# Shaping a nanobody against a putative pre-16S rRNA nuclease

The target is a putative pre-16S rRNA nuclease from a Marinimicrobia bacterium.

Target sequence: MSRILGVDYGERRIGLALSDPFGIIAKPLTVIDRKKTPDYLSAILETAKEKDVNKIVVGVPFTLKGEHSKQTDIVKNFIDELFTLGKIQIIPIDERLSSVAAERSLQLQGVKTGHEKGRVDETAAAIILQEYLDSQS

Starting nanobody, numbered sequentially along the chain: QVQLVESGGALVQPGGSLRLSCAASGFTLRFQVMRWYRQAPGKEREWVAGMFPADGETSYEDSVKGRFTISRDDARNTVYLQMNSLKPEDTAVYYCNVETLRNYWGQGTQVTVSS

The two are predicted to dock like this:
């Protein structure tokens, strides 16, 4: 059974989450620090191959008026590059849902350190992915 | 195949009301920003309203604030534009829009406000 990868793309860190083989539960997987891993596209695709991923869900900062913000364009370009290299189906969804829910979850747990910032990114990826998985049932 | 189909456009008198519908297929609108635009004859298409998913923030072009309301029904995969206190300057073809990796548009529905 194939898995689905969730991605929370950021300028410094990229959060990853992974579904179970039946597509029911999303769990945080890891965070890629782009300073430590400049070839992050390859790192994501190697993870996808290792985990038998056949679909990638990516949060995108869409706007209410449809104007292209710099940040929207950066994430769309990331998606284009990732698809060109990996040829894995990518589903873009609005990131606003995942960021708000992730911050609320971590604030309730009282998480406050720099290690804890990494937890926000991969938690956001898991929330994006979980929302997608729930819509498929 | 992503498809958007607008309906509900009609001829109405000034002060009247209409509700436009946009039925979506080929994607689940639940996670997407949905928008309404309009294009009057000889003019550029202009943004009218937008809505983030999950009962998120809405926003409106200044001339329609207080008169138009965007809403959605995720179970029916449909977005709406409630238009009240219509004016002759609201006459246009109305389009709904969703953006994923590219922008998708419906064919439009004509709204005419005339005495």
């Amino acid at each position: 059974m194939s898995r689905i990868l969730g991605v929370d793309y950021g300028e410094r860190r990229i959060g990853l989450a992974l579904s179970d083989p039946f597509g029911i539960i999303a769990k945080p997987l890891t965070v890629i620090d782009r300073k430590k891993t400049p070839d992050y596209l390859s790192a994501i695709l190697e993870t996808a191959k290792e985990k038998d991923v056949n679909k990638i869900v990516v949060g995108v900062p869409f706007t209410l008026k449809g104007e292209h913000s710099k940040q929207t364009d950066i994430v769309k370009n990331f998606i284009d590059e990732l698809f060109t290299l990996g040829k894995i189906q990518i589903i873009p969804i609005d990131e606003r849902l995942s960021s708000v829910a992730a911050e609320r979850s971590l604030q309730l747990q009282g998480v406050k350190t720099g290690h804890e910032k990494g937890r926000v990114d991969e938690t956001a990826a898991a929330i994006i992915l979980q929302e997608y998985l729930d819509s498929q049932s | 195949q992503v498809q958007l189909v607008e309906s509900g456009g009609a001829l109405v008198q000034p002060g009247g009301s209409l509700r436009l519908s946009c039925a979506a297929s080929g994607f689940t609108l639940r996670f997407q920003v949905m928008r309404w635009y309009r294009q009057a004859p000889g003019k550029e298409r202009e943004w009218v309203a937008g809505m983030f998913p999950a009962d998120g923030e809405t926003s409106y072009e200044d001339s329609v604030k207080g008169r138009f309301t965007i809403s959605r029904d995720d179970a029916r995969n449909t977005v709406y534009l409630q238009m009240n206190s219509l004016k002759p300057e609201d006459t246009a073809v109305y389009y709904c829009n969703v953006e994923t990796l590219r922008n998708y548009w419906g064919q439009g529905t004509q709204v005419t406000v005339s005495s």

All structures and binding outcomes here are computed predictions, not measurements.

## CDR2 and the target's L64 and R96

What does G50Q/F52W/P53N do to the starting design? The predicted effect is strongly negative. Originally, the binder's G50 grazes the target's L64, F52 rests against L64 and R96, and P53 against D94 and L97. The mutant has no reliable binding pose. Added bulk may crowd this patch, but the three mutations cannot be judged separately.

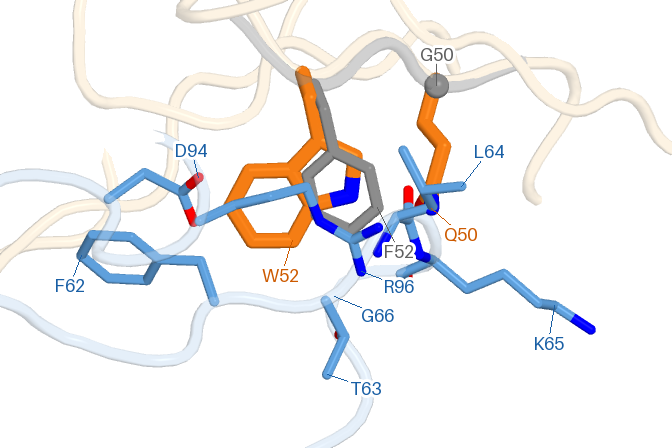
F52W and G50Q overlaid on the earlier pose, with old side chains in gray, new ones in orange and target residues, including L64, D94 and R96, in blue. Each close-up shows one of several predicted models, with close polar atoms joined by dashes; the text follows the consensus of the predictions, so the two can differ.

How does F52Y fare alone? It is predicted to be harmless, with no real gain. Tyrosine keeps the aromatic ring and lies against the target's L64 and R96 just as phenylalanine does. The starting design remains the current lead.

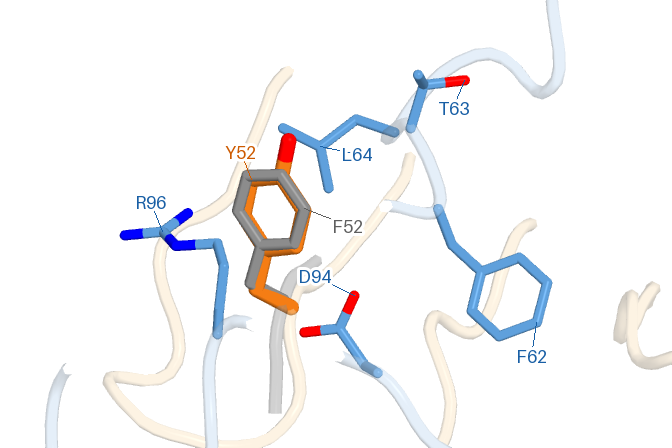
F52Y with the target's L64, D94 and R96.

What about S59Y, further along CDR2? The prediction is essentially unchanged. Tyrosine turns serine's glancing touch on the target's L64 into real packing, but the binder's V33 loses its own contact with L64. One contact may simply replace the other, and the mutation is not kept.

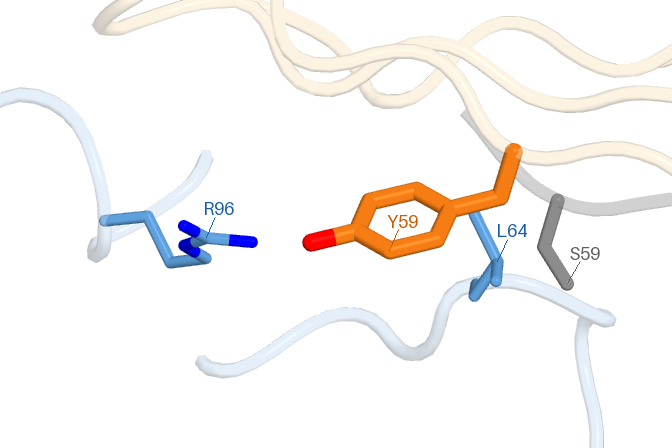
S59Y with the target's L64 and R96.

## The CDR loops along the target's F62 and P92–L97

How does the complex respond to Q32D/V33L/F52W? These mutations are predicted to destabilize it severely, and no dependable pose emerges. In the current lead, CDR1's Q32 hydrogen-bonds to the backbone of the target's P92, while V33 sits against F62, L64 and D94. Aspartate cannot normally donate a hydrogen bond, and the other two substitutions add bulk around L64. Any of these could be responsible.

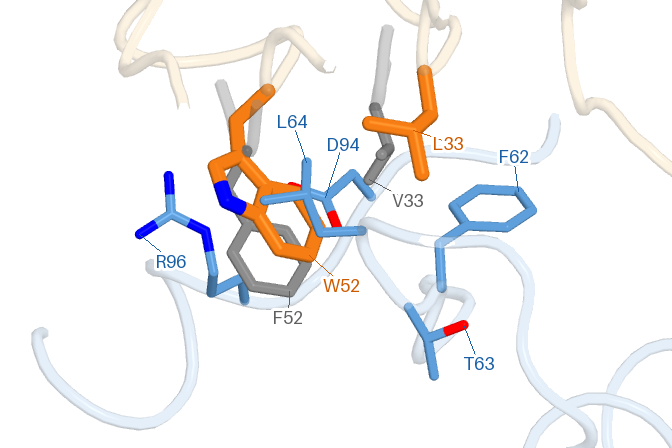
F52W and V33L near the target's F62, L64 and R96.

And V33Y/S59E/E99W? This design comes out far behind in the prediction, without a trustworthy pose. CDR3's E99 normally lies against the target's F62 and forms a salt bridge with K76, which tryptophan cannot do. The design also puts a large ring in V33's place and a charge at position 59, beside the target's hydrophobic L64. Their separate costs are unknown.

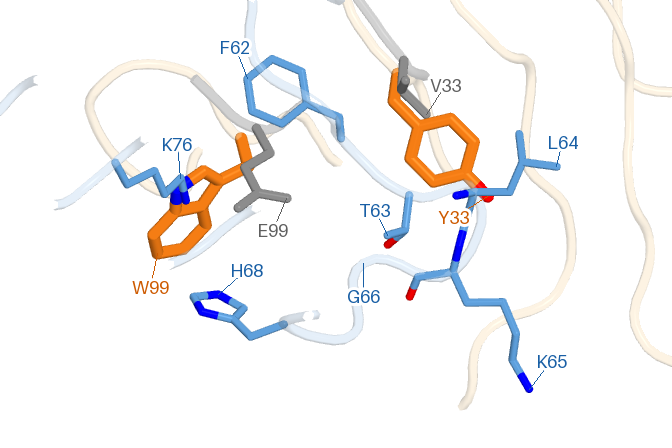
E99W and V33Y overlaid on the earlier pose, near the target's F62, L64 and K76.

What happens with F31L/F52Y/A54S? The combination is predicted to be helpful and becomes the current lead. Like phenylalanine, CDR1's L31 nestles against the target's I93, E131, Y132 and S135 and makes a backbone-to-backbone hydrogen bond with D94, though it misses L97 in this model. Y52 stays on L64 and R96, while position 54 trades packing on L97 for a faint touch on S98. These contacts do not explain the gain. F52Y was neutral alone, and neither of the others is tested separately.

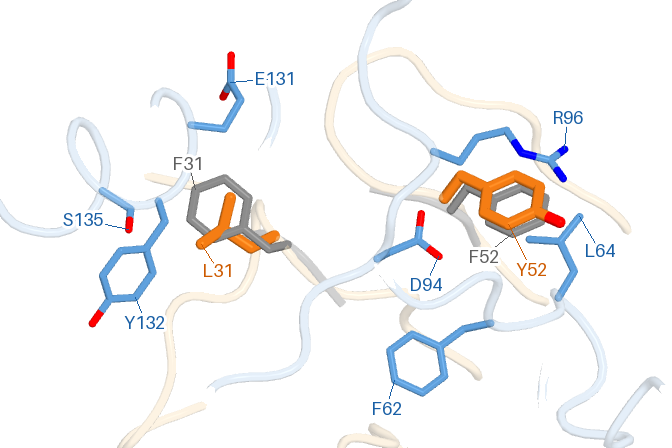
F31L and F52Y with the target's L64, R96, E131, Y132 and S135.

With those three in place, what does Q32Y do? It is predicted to stabilize the complex. Tyrosine preserves glutamine's hydrogen bond to the backbone of the target's P92 and adds packing against P92 and I93. A ring tipped with a hydroxyl seems well suited to a strand that offers both nonpolar surface and a polar backbone. This design is now the current lead, and its model also shows the binder's L31 reaching L97 and Y52 hydrogen-bonding to R96.

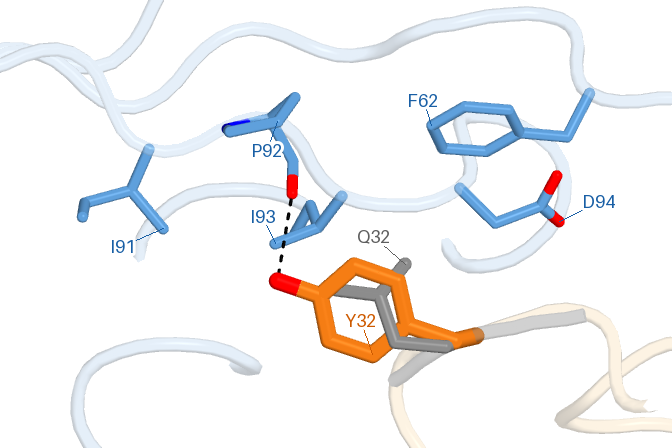
Q32Y with the target's P92, I93 and D94.

What if Y32A trims that side chain to a methyl group? The predicted effect is negative, and large. Alanine makes no consistent contact with the target, and neighboring contacts go too: the binder's T28 leaves S135, R30 loses its salt bridge with E131, and L31 loses its backbone bond with D94. CDR2 gains packing on the target's T63, R96 and L97, but not enough to compensate. Position 32 probably helps seat the whole of CDR1.

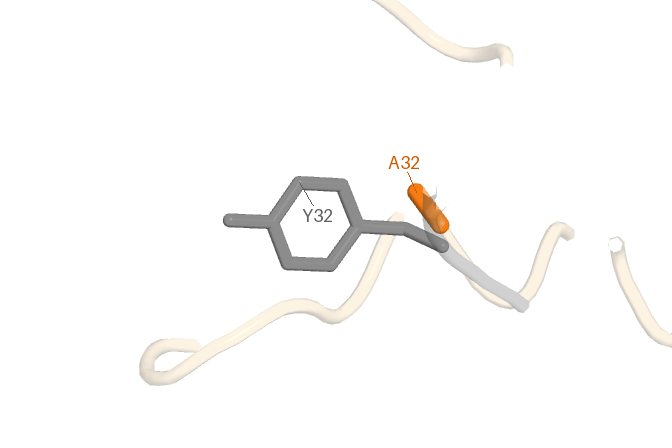
Y32A, with the earlier binder overlaid on the new pose.

How does T28H/V33F/E57Y compare with the current lead? It is predicted to be very harmful. F33 extends valine's contacts with the target's F62 and L64 to include T63, D94 and R96. However, H28 only brushes S135 and Q136, where threonine rested on S135, and Y57 gives up CDR2's salt bridge with R96 without finding a stable partner. The binder's L31 also loses L97, and the framework's W47 loses its hydrogen bond to the L64 backbone. The larger ring may pry the surfaces apart, though the lost charge pair could matter as much.

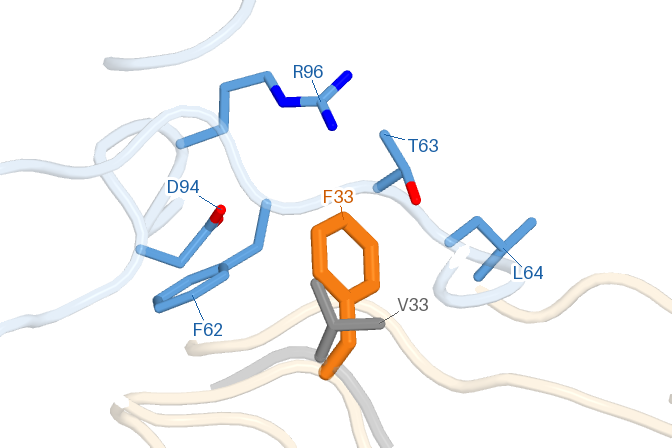
V33F with the target's F62, T63, L64, D94 and R96.

## The target's 62–66 loop, L97 and C-terminal helix

What does P53R do in CDR2? It comes out behind in the prediction. Proline lies against the target's D94 and L97. Arginine stays on D94, adds hydrogen bonds with D94 and the R96 backbone, and forms a salt bridge with E131. Yet it leaves L97, as does the binder's L31, and S59 slips off L64. The new polar contacts apparently do not repay the loss of nonpolar packing, or perhaps of proline's rigidity.

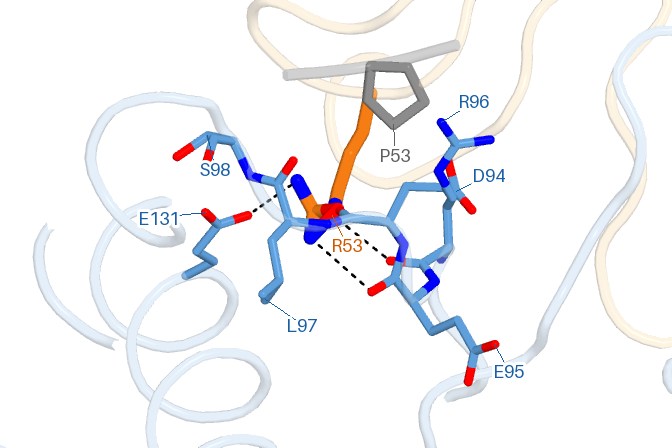
P53R with the target's D94, R96, L97 and E131.

Where does Y32K/R35Y/G50M land? Far behind the current lead in the prediction, with no credible pose. Lysine removes the ring that covers the target's P92 and I93. Tyrosine replaces CDR1's R35, which hydrogen-bonds to the backbone of T63 and L64 and lies along K65 and G66. Methionine adds a long side chain where G50 skims L64. Each is a plausible cause.

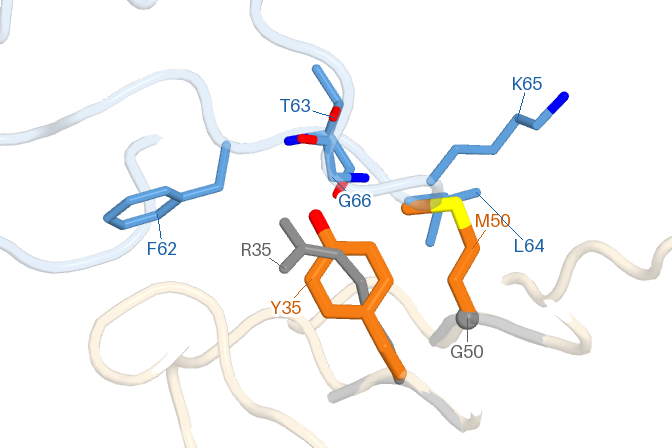
R35Y and G50M overlaid on the earlier pose, beside the target's T63, L64, K65 and G66.

What is the effect of L31P? It is predicted to destabilize the complex. Proline retains the target's I93 and S135 and the backbone bond with D94, but loses leucine's contacts with L97, E131 and Y132. The binder's R30 swaps its E131 salt bridge for packing on D134, and Y32 no longer rests on P92. Proline is probably too compact to fill a site that accepts leucine or phenylalanine, and it may also reshape the loop.

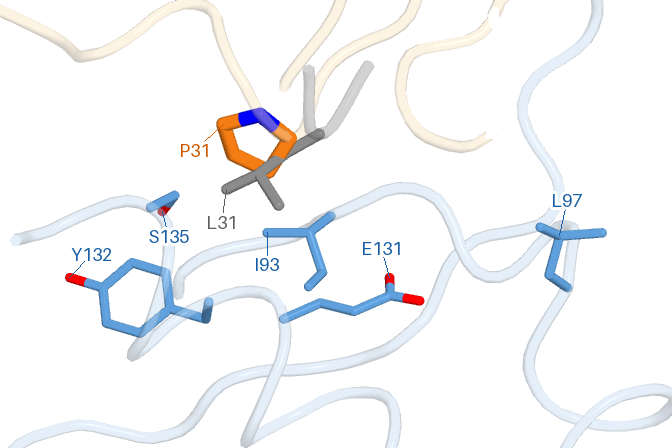
L31P with the target's I93, L97, E131, Y132 and S135.

How about R35T on its own? The prediction turns sharply negative, and the binder no longer has a convincing pose. Threonine is likely too short to reproduce arginine's hydrogen bonds to the backbone of the target's T63 and L64, or its packing along K65 and G66. Because nothing else is mutated, this design singles out R35 as a key part of the modelled interface.

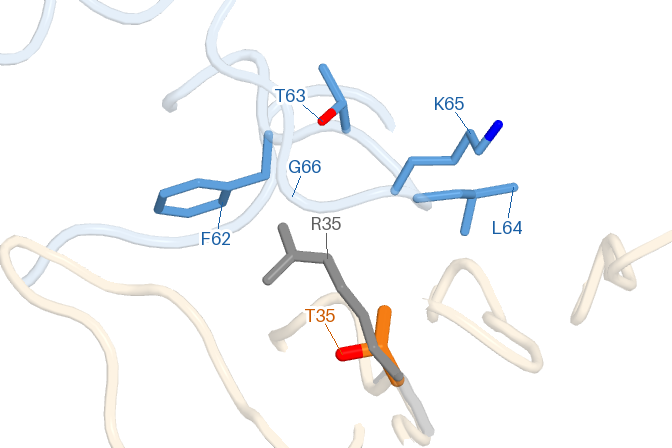
R35T beside the target's T63, L64, K65 and G66.

What follows from R35L/Y52F/P53R? The set is predicted to be highly harmful and yields no well-defined pose. Leucine's side chain cannot make R35's hydrogen bonds, phenylalanine lacks Y52's hydroxyl for bonding to the target's R96, and P53R was already unfavorable alone. Given the R35T result, losing that arginine is the likeliest main cause, although this design does not isolate it.

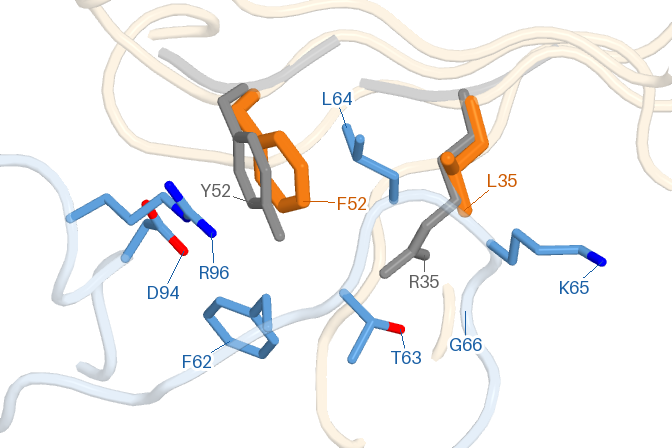
Y52F and R35L overlaid on the earlier pose, near the target's T63, L64 and R96.

What does Y52D do beside the target's R96? The predicted effect is negative. Tyrosine packs against L64 and R96 and hydrogen-bonds to the arginine. Aspartate loses these contacts and, instead of pairing with R96, ends up near the target's negatively charged D94. Both repulsion and the missing ring probably contribute.

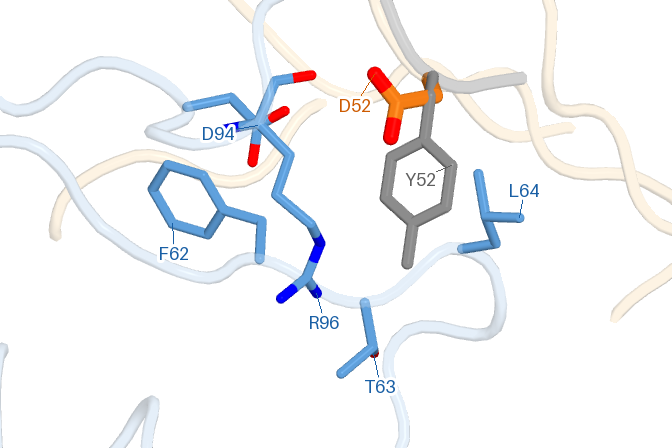
Y52D with the target's L64, D94 and R96.

## The whole interface

The best design overall carries F31L/Q32Y/F52Y/A54S. It comes out far ahead of the starting nanobody in the prediction, and its interface is modelled with confidence.

Final sequence: QVQLVESGGALVQPGGSLRLSCAASGFTLRLYVMRWYRQAPGKEREWVAGMYPSDGETSYEDSVKGRFTISRDDARNTVYLQMNSLKPEDTAVYYCNVETLRNYWGQGTQVTVSS

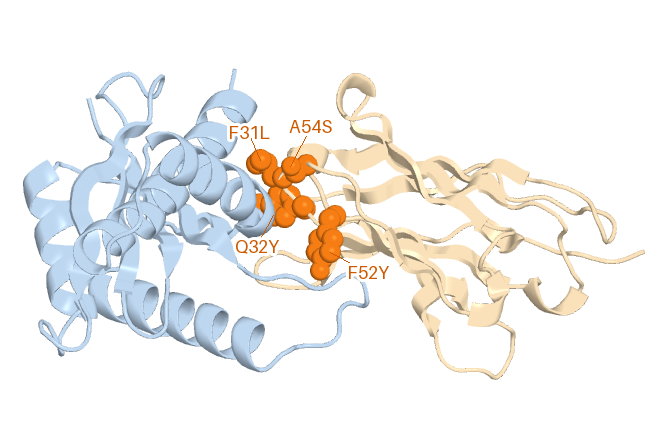
The final complex, with the target in pale blue, the binder in pale orange and the side chains that differ from the start as orange spheres.

The predictions favor a binder that grips the backbone of the target's T63–K65 stretch, using R35 with support from the framework's Y37 and W47. CDR1 does best with a sizeable hydrophobic residue such as leucine at 31, between the target's I93, L97 and C-terminal helix, and with tyrosine at 32, where it both bonds to and covers the P92 strand. In CDR2, the models favor an aromatic ring at 52 against L64 and R96, and proline at 53 against L97.

The best design also keeps salt bridges from the binder's R30, E57 and E99 to the target's E131, R96 and K76, respectively, and CDR3's L101 against I79 and P92, though none of these is tested alone.

The predictions argue against a short side chain at 32 or 35, proline at 31, aspartate at 52 and arginine at 53. Extra bulk at 33 or 50, or tryptophan at 52, is also suspect, but only ever appears alongside other mutations. On this target, a new contact seems most useful when the surrounding ones stay intact.